# A minibinder against 8-oxo-dGTP diphosphatase

The target is 8-oxo-dGTP diphosphatase from Pseudomonadota.

Target sequence: MPIINACLGIIYNKLENSVLLACRPEGKPFAGYWEFPGGKLERDESAFAALIRELNEELDIIVAIPNLSYLDQIEYQYPHALVTLDIILVTAWQNEPQPLEGQKLFWYQLDKDIELEPLLPTTAKIFELLANYL

Starting binder sequence: DKYAELAKKQLDKVIERLKENRKKIIKNIKKIKGIAFLKNVGGIIIIATITKAEKKGKIFYVTVVVTVKGKKFTYTVELNEKMELIKEVLQ

Co-folded model of the target and the binder:
Amino acid sequence: MPIINACLGIIYNKLENSVLLACRPEGKPFAGYWEFPGGKLERDESAFAALIRELNEELDIIVAIPNLSYLDQIEYQYPHALVTLDIILVTAWQNEPQPLEGQKLFWYQLDKDIELEPLLPTTAKIFELLANYL
Amino acid sequence: DKYAELAKKQLDKVIERLKENRKKIIKNIKKIKGIAFLKNVGGIIIIATITKAEKKGKIFYVTVVVTVKGKKFTYTVELNEKMELIKEVLQ
């Protein structure tokens, strides 16, 4: 069973008490599902380096290492792979996030009555733990 | 229990959405496994996740786990071919 190592960024706007979510675009697996931005680690790539690269590629934002905090690692068993996810808090960045890969972006405000579906199973797990992370 | 009430309301929303999408679901019942539903009520995060879905005869058996403030409520529901609720069991 292959193991896929990936990272996710909880991009947190403290002033608005919101986190950035992305809806997977048409043509990708799980199109239409909401997730935290991130991606697979490349060979010999640290989770921080991977997240910085992925956030630049996907969102046009620039994140410096002092603005990253390692929070947790979770696992999720998909039918064809075990996915491990490094969960990283992002507290500051340069540029306004832009949907460079055809995704839809949404700032989910944590203190407003907002419904959102469908979520990836991993997104759901992160929300279950979110109070512990923030 | 306040959290049990919130969990039940979220389950009801999941069932409603299964009914709204019944044509797709009936064709491919196993694809709904893993779908999760997020709701925020007064700052309380409520997550419902479909953890199991199968058809036995003319009945669809769907397991939904609802998490409210770290408490988990596991429901098994039985739905007919119109995705109408036949039976609901909280474990």
């Amino acid at each position: 069973m292959p193991i896929i190592n990936a990272c996710l960024g909880i991009i947190y706007n403290k002033l608005e008490n919101s986190v950035l979510l992305a809806c997977r675009p048409e043509g990708k697996p799980f199109a239409g599902y909401w997730e935290f931005p991130g991606g697979k680690l490349e060979r010999d790539e640290s989770a921080f380096a991977a997240l910085i690269r992925e956030l630049n590629e996907e969102l046009d934002i620039i994140v410096a290492i002092p603005n990253l905090s390692y929070l947790d690692q979770i696992e999720y068993q998909y039918p064809h792979a075990l996915v491990t996810l490094d969960i990283i808090l992002v507290t500051a960045w340069q540029n306004e996030p832009q949907p460079l890969e055809g995704q839809k972006l949404f700032w989910y405000q944590l203190d407003k009555d907002i419904e959102l579906e469908p979520l990836l199973p991993t997104t759901a797990k992160i929300f279950e733990l979110l109070a512990n992370y923030l | 229990d306040k959290y049990a009430e919130l969990a039940k309301k979220q389950l009801d929303k999941v069932i409603e959405r299964l009914k709204e999408n019944r044509k797709k679901i009936i064709k491919n019942i196993k694809k709904i496994k893993g779908i999760a539903f997020l709701k925020n009520v007064g700052g309380i995060i409520i997550i419902a996740t479909i953890t199991k879905a199968e058809k036995k005869g003319k009945i669809f058996y769907v397991t939904v786990v609802v998490t409210v403030k770290g408490k988990k409520f596991t429901y098994t529901v039985e739905l007919n071919e119109k995705m109408e609720l036949i039976k609901e069991v909280l474990q």

All structures and outcomes described here are computed predictions, and none has been confirmed by experiment.

## Step 1. L38W

Leu38, on the binder's first strand, packs against target Tyr108, Leu116, Leu119 and Phe127, and its backbone hydrogen-bonds to that of Leu116. Replacing it with tryptophan is strongly disfavored by the calculation, and the starting design remains the incumbent. No reliable binding geometry emerges, probably because the indole is too large for this hydrophobic pocket.

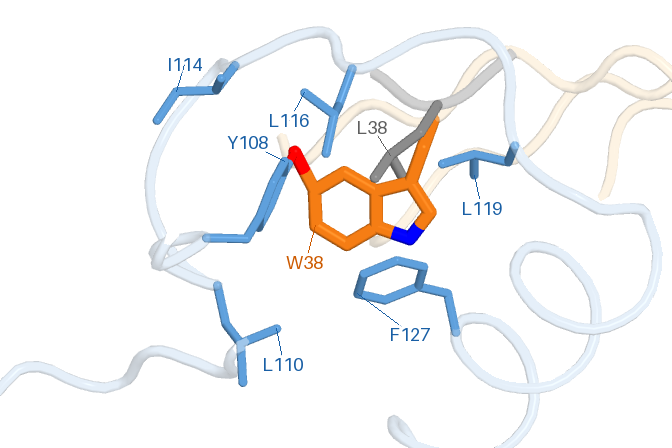
L38W, with the old side chain in gray, the new one in orange, and target residues including Tyr108, Leu116, Leu119 and Phe127 in blue. Here and below, any dashes link polar atoms that lie close in one sampled model; some don't hold up in repeat predictions, and the text doesn't count them.

## Step 2. L38F

Phenylalanine, a smaller aromatic residue, takes the place of binder Leu38 in the same pocket. The variant scores far below the incumbent. It too cannot be placed with confidence, which suggests that a flat, rigid ring substitutes poorly for the branched shape of leucine.

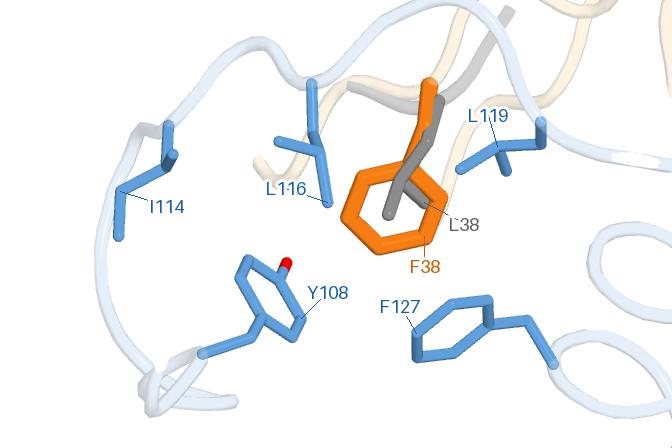
L38F among target Tyr108, Ile114, Leu116, Leu119 and Phe127.

## Step 3. K13E

Lys13, on the binder's first helix, forms a salt bridge with target Glu115. When it becomes glutamate, the modelled interface deteriorates sharply, so lysine stays. The complex is no longer well defined, plausibly because an attraction has become a repulsion between carboxylates.

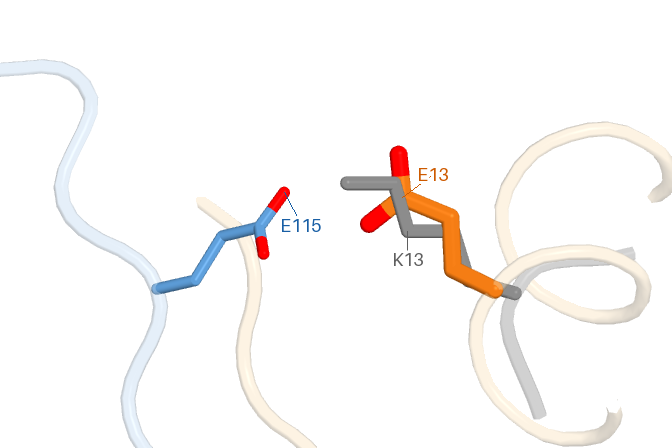
K13E beside target Glu115.

## Step 4. I35M

Ile35, on the binder's first strand, rests against target Tyr33. With methionine here, the design is predicted to bind much more tightly and becomes the incumbent. Met35 keeps the Tyr33 contact and adds one with target Pro118. Its longer, unbranched side chain probably has the reach and flexibility to lie against both rings.

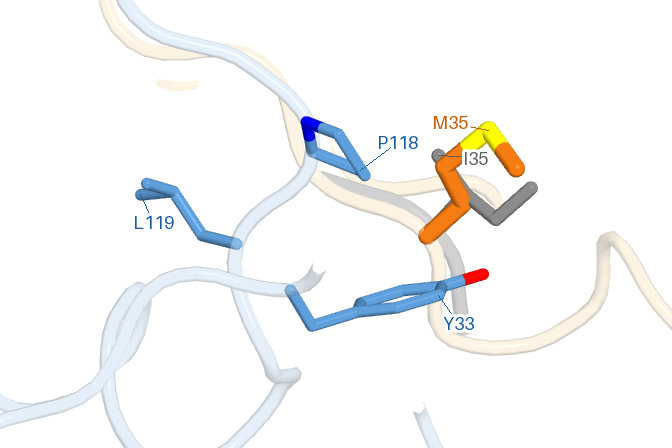
I35M with target Tyr33, Pro118 and Leu119.

## Step 5. N40Y

Binder Asn40 hydrogen-bonds to the backbone of target Leu110 and Lys112, leans on Lys112, and pairs its own backbone with that of Ile114. The mutation to tyrosine scores far below the incumbent and is dropped. No dependable complex is predicted. The compact amide seems suited to this target loop, where a bulky phenol is unlikely to reproduce its hydrogen bonds.

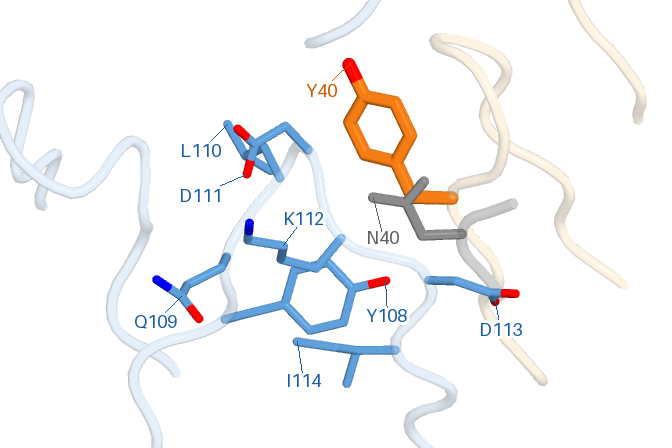
N40Y beside the target segment from Tyr108 to Ile114.

## Step 6. K13R/M35E

Binder Lys13, the partner of target Glu115, becomes arginine, while Met35, which touches target Tyr33 and Pro118, becomes glutamate. The calculation strongly disfavors the pair, and neither mutation is kept. The binder's placement becomes uncertain. Since arginine preserves the positive charge, a carboxylate on the nonpolar patch is the likelier cause, although the two effects are not separated.

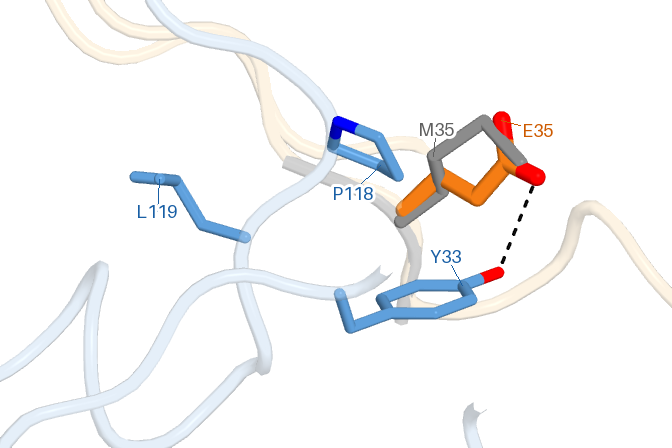
The M35E mutation with target Tyr33, Pro118 and Leu119.

## Step 7. K39R

Lys39, on the binder's first strand, lies against target Glu115 and forms a salt bridge with it. The arginine variant is predicted to bind more weakly, and lysine is retained. Arg39 makes the same kinds of contact, so the contacts alone do not explain the loss.

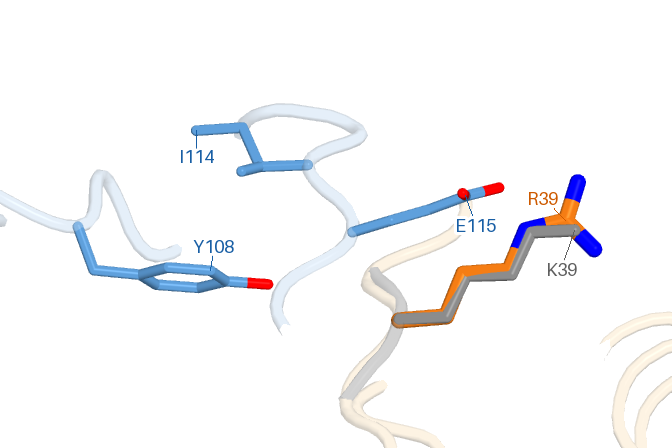
K39R with target Tyr108, Ile114 and Glu115.

## Step 8. A36R

Binder Ala36 touches target Leu119, and their backbones share a hydrogen bond. With arginine at this position the modelled interface deteriorates, and the incumbent stands.

Arg36 keeps the backbone bond but packs against target Pro121 instead. Binder Lys13 gains packing with Glu115, whereas Met35 loses Tyr33 and Pro118, and Asn40 no longer leans on Lys112. Accommodating the long side chain appears to disturb contacts along the strand.

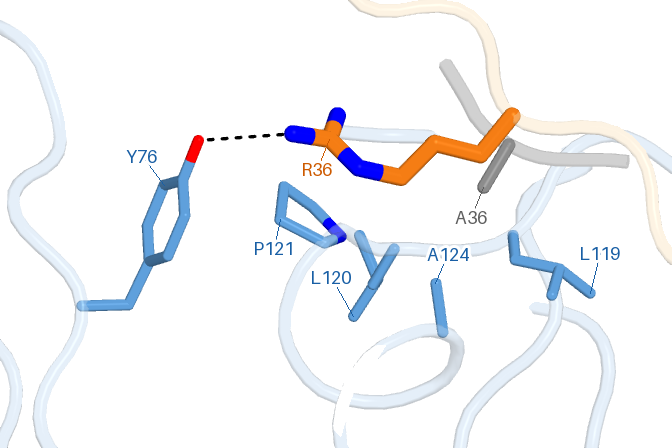
A36R with target Tyr76, Leu119, Leu120, Pro121 and Ala124.

## Step 9. F37Y

Binder Phe37 lies against target Glu117, and tyrosine adds a hydroxyl to its ring. The variant scores far below the incumbent and is set aside. Tyr37 still touches Glu117, leaving so large a loss unexplained by the contacts.

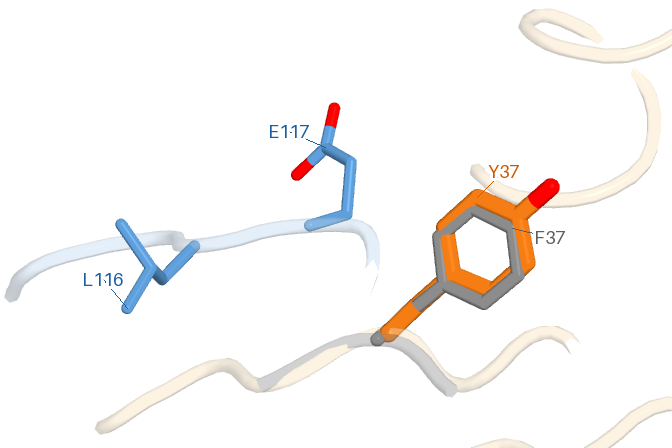
F37Y next to target Leu116 and Glu117.

## Step 10. K24E

Lys24, on the binder's first helix, has no persistent contact with the target. Reversing its charge leaves the modelled interface essentially unchanged, and the mutation is not carried forward. Glu24 likewise finds no lasting partner. The contrast with K13E suggests that charge on this helix matters mainly where it meets the target.

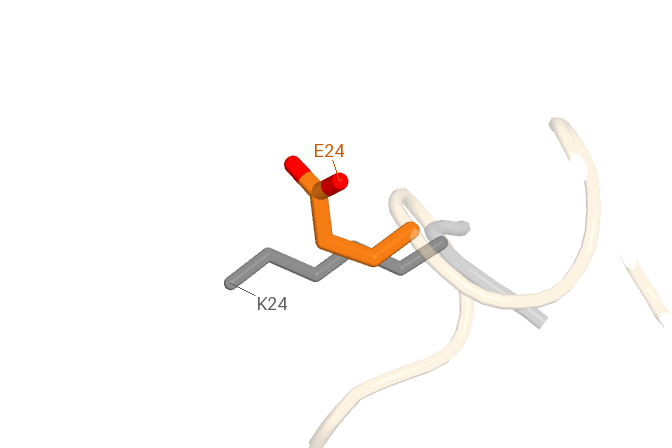
K24E, with no target residue near enough to be drawn.

## Step 11. L38P

Proline replaces binder Leu38, which fills the hydrophobic pocket and pairs with the backbone of target Leu116. The design is predicted to bind far more weakly and is discarded. It has no convincing docked arrangement. Proline lacks a backbone NH and fits strands poorly, so it may compromise both pairing and packing.

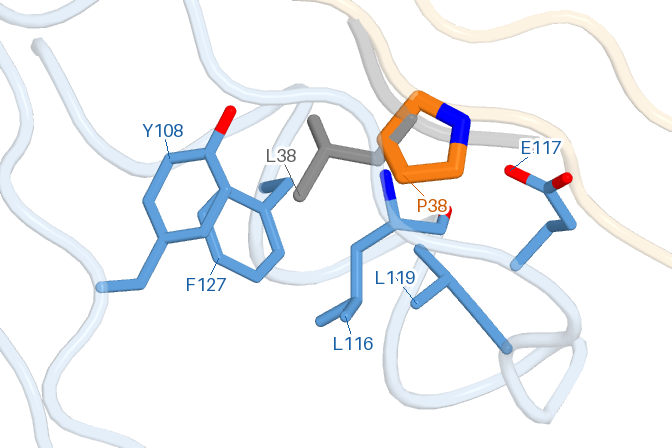
L38P, laid onto the incumbent's pose, with target Tyr108, Leu116, Leu119 and Phe127.

## Step 12. L38N/K39Y

The binder's pocket residue Leu38 becomes asparagine, and Lys39, salt-bridged to target Glu115, becomes tyrosine. This combination is heavily disfavored by the calculation, leaving the incumbent in place. The prediction settles on no clear binding mode. A polar amide in a nonpolar pocket and the removal of a charge pair could each contribute.

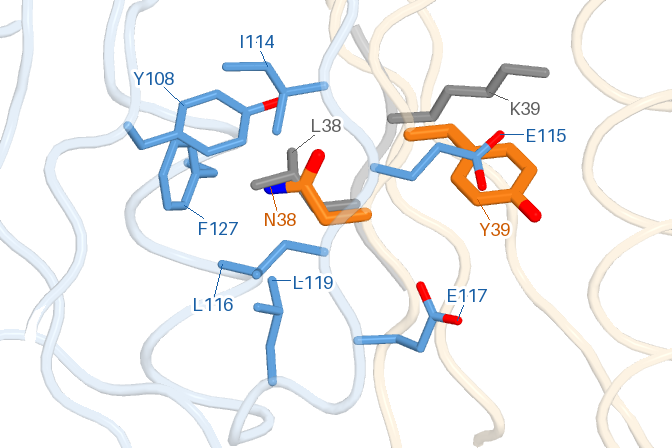
L38N/K39Y, superimposed on the incumbent's pose, with target residues including Tyr108, Glu115, Leu116 and Phe127.

## Step 13. A36Y

Tyrosine replaces binder Ala36, which sits against target Leu119. The modelled interface deteriorates greatly, and the mutation is rejected. The binder cannot be positioned reliably. With the two backbones so close, a rigid ring may be less able to turn aside than the flexible arginine of step 8.

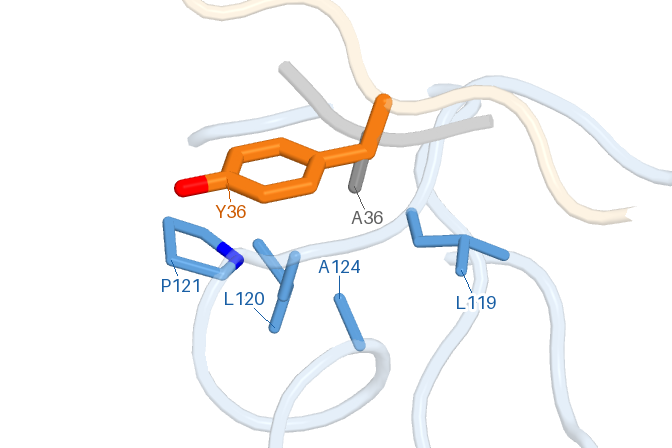
A36Y with target Leu119, Leu120, Pro121 and Ala124.

## Step 14. I45L

Ile45, on the binder's second strand, contacts Phe127 in a target helix. Its isomer leucine scores above the incumbent and is carried forward alongside Met35.

Leu45 touches target Ala131 and Leu134 in place of Phe127, while binder Leu38 loses its packing against Leu116. Moving the branch point outward probably lets the side chain reach nonpolar surface near the end of the helix.

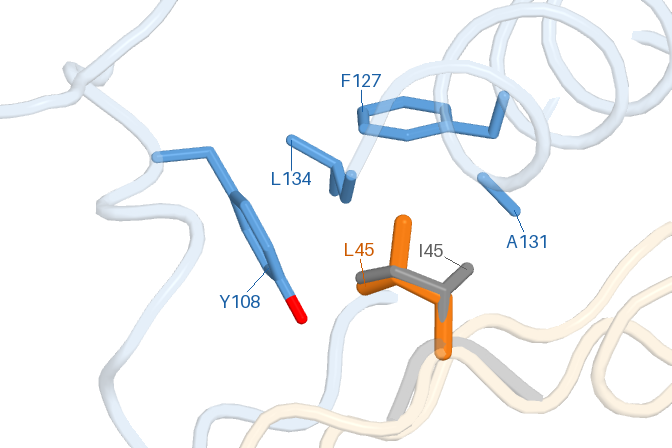
I45L with target Tyr108, Phe127, Ala131 and Leu134.

## Step 15. K31L/A36G

Lys31, in a binder loop that only grazes target Tyr33, becomes leucine. Binder Ala36, packed against and hydrogen-bonded to target Leu119, becomes glycine. The pair is favored by the calculation, and both mutations join the incumbent.

The backbone of Leu31 now hydrogen-bonds to Tyr33. Gly36 gives up the packing but keeps the backbone bond, and binder Leu38 regains its packing against Leu116. The loop may sit better, or losing the methyl group may let the strand settle, but neither mutation can be credited alone.

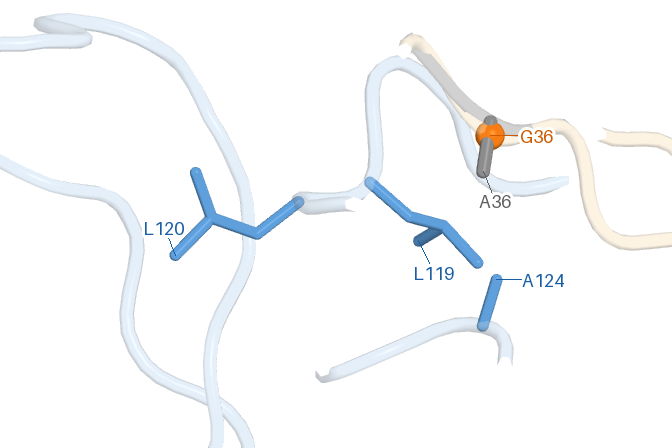
The A36G mutation with target Leu119, Leu120 and Ala124.

## Step 16. G36K

Binder Gly36 meets target Leu119 only through a backbone hydrogen bond. A lysine here is predicted to make binding much weaker, so glycine remains. No trustworthy pose results. As with arginine and tyrosine, limited room beside the paired backbones is a reasonable explanation.

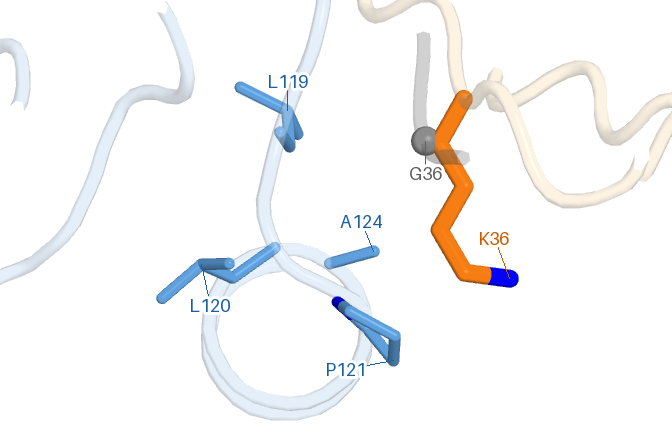
G36K with target Leu119, Leu120, Pro121 and Ala124.

## Step 17. G36S/L38M

Serine replaces binder Gly36 opposite target Leu119, and methionine replaces Leu38 in the hydrophobic pocket. The variant scores far below the incumbent and is not adopted.

Both backbone bonds survive, Ser36 touches Leu119, and Met38 reaches the same pocket residues as leucine. Elsewhere, binder Leu45 gains contact with target Phe127, but packing is lost between Asn40 and target Lys112, Ile47 and target Phe127, and Thr67 and target Glu128. Either mutation, or both, may shift how the binder's sheet sits even though local contacts persist.

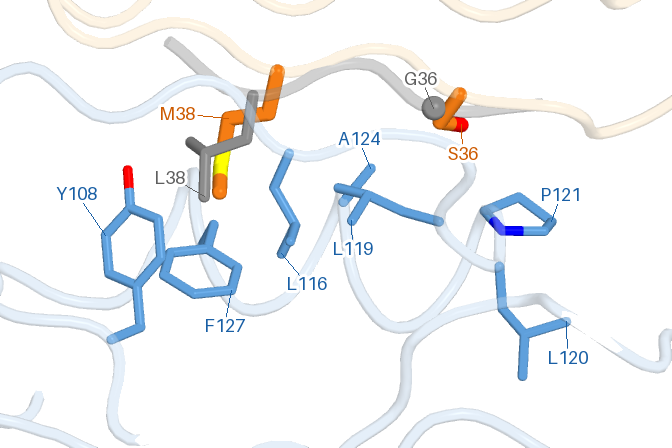
G36S/L38M with target residues including Tyr108, Leu116, Leu119, Ala124 and Phe127.

## Step 18. G36F/I47F

Phenylalanine replaces both binder Gly36, paired with target Leu119, and binder Ile47, which lies on the second strand against target Ala124, Phe127 and Glu128. The modelled interface deteriorates severely, and the incumbent is kept. The arrangement of the chains is left unresolved. Crowding at position 36 would fit earlier steps, while the effect of Phe47 alone is unknown.

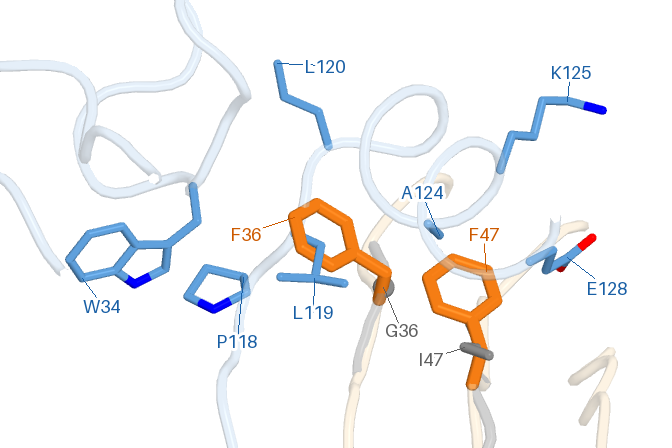
G36F/I47F, overlaid on the incumbent's pose, with target residues including Trp34, Leu119, Ala124 and Glu128.

## The resulting design

The best design carries K31L/I35M/A36G/I45L. It scores far above the starting design, and its interface is predicted with confidence.

Final binder sequence: DKYAELAKKQLDKVIERLKENRKKIIKNIKLIKGMGFLKNVGGILIIATITKAEKKGKIFYVTVVVTVKGKKFTYTVELNEKMELIKEVLQ

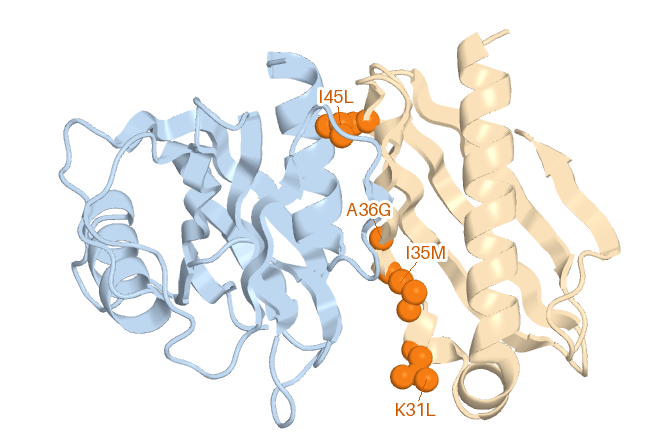
The whole final complex, with the target in pale blue, the binder in pale orange, and side chains that differ from the start as orange spheres.

## What the target wants from a binder

The predictions favor a binder strand whose backbone pairs with target Leu119, Leu116 and Ile114 through positions 36, 38 and 40. Position 36 does best when very small, as alanine or as the glycine that arrives together with Leu31. Position 38 favors leucine in the hydrophobic pocket, and position 40 favors asparagine against the backbone of the target loop.

Nonpolar side chains extend this core. Flexible Met35 spans target Tyr33 and Pro118, while Leu45 and Ile47 cover the target helix from Ala124 to Ala131. Complementary groups meet the target's acidic residues: binder Lys13 and Lys39 at Glu115, Arg17 at Glu117, and Thr67 and Lys72 at Glu128.

The calculation disfavors large residues at binder position 36, aromatics or proline at 38, tyrosine at 40 and a negative charge at 13. Even the conservative F37Y and K39R are predicted to weaken binding, so phenylalanine and lysine remain the favored choices at those positions.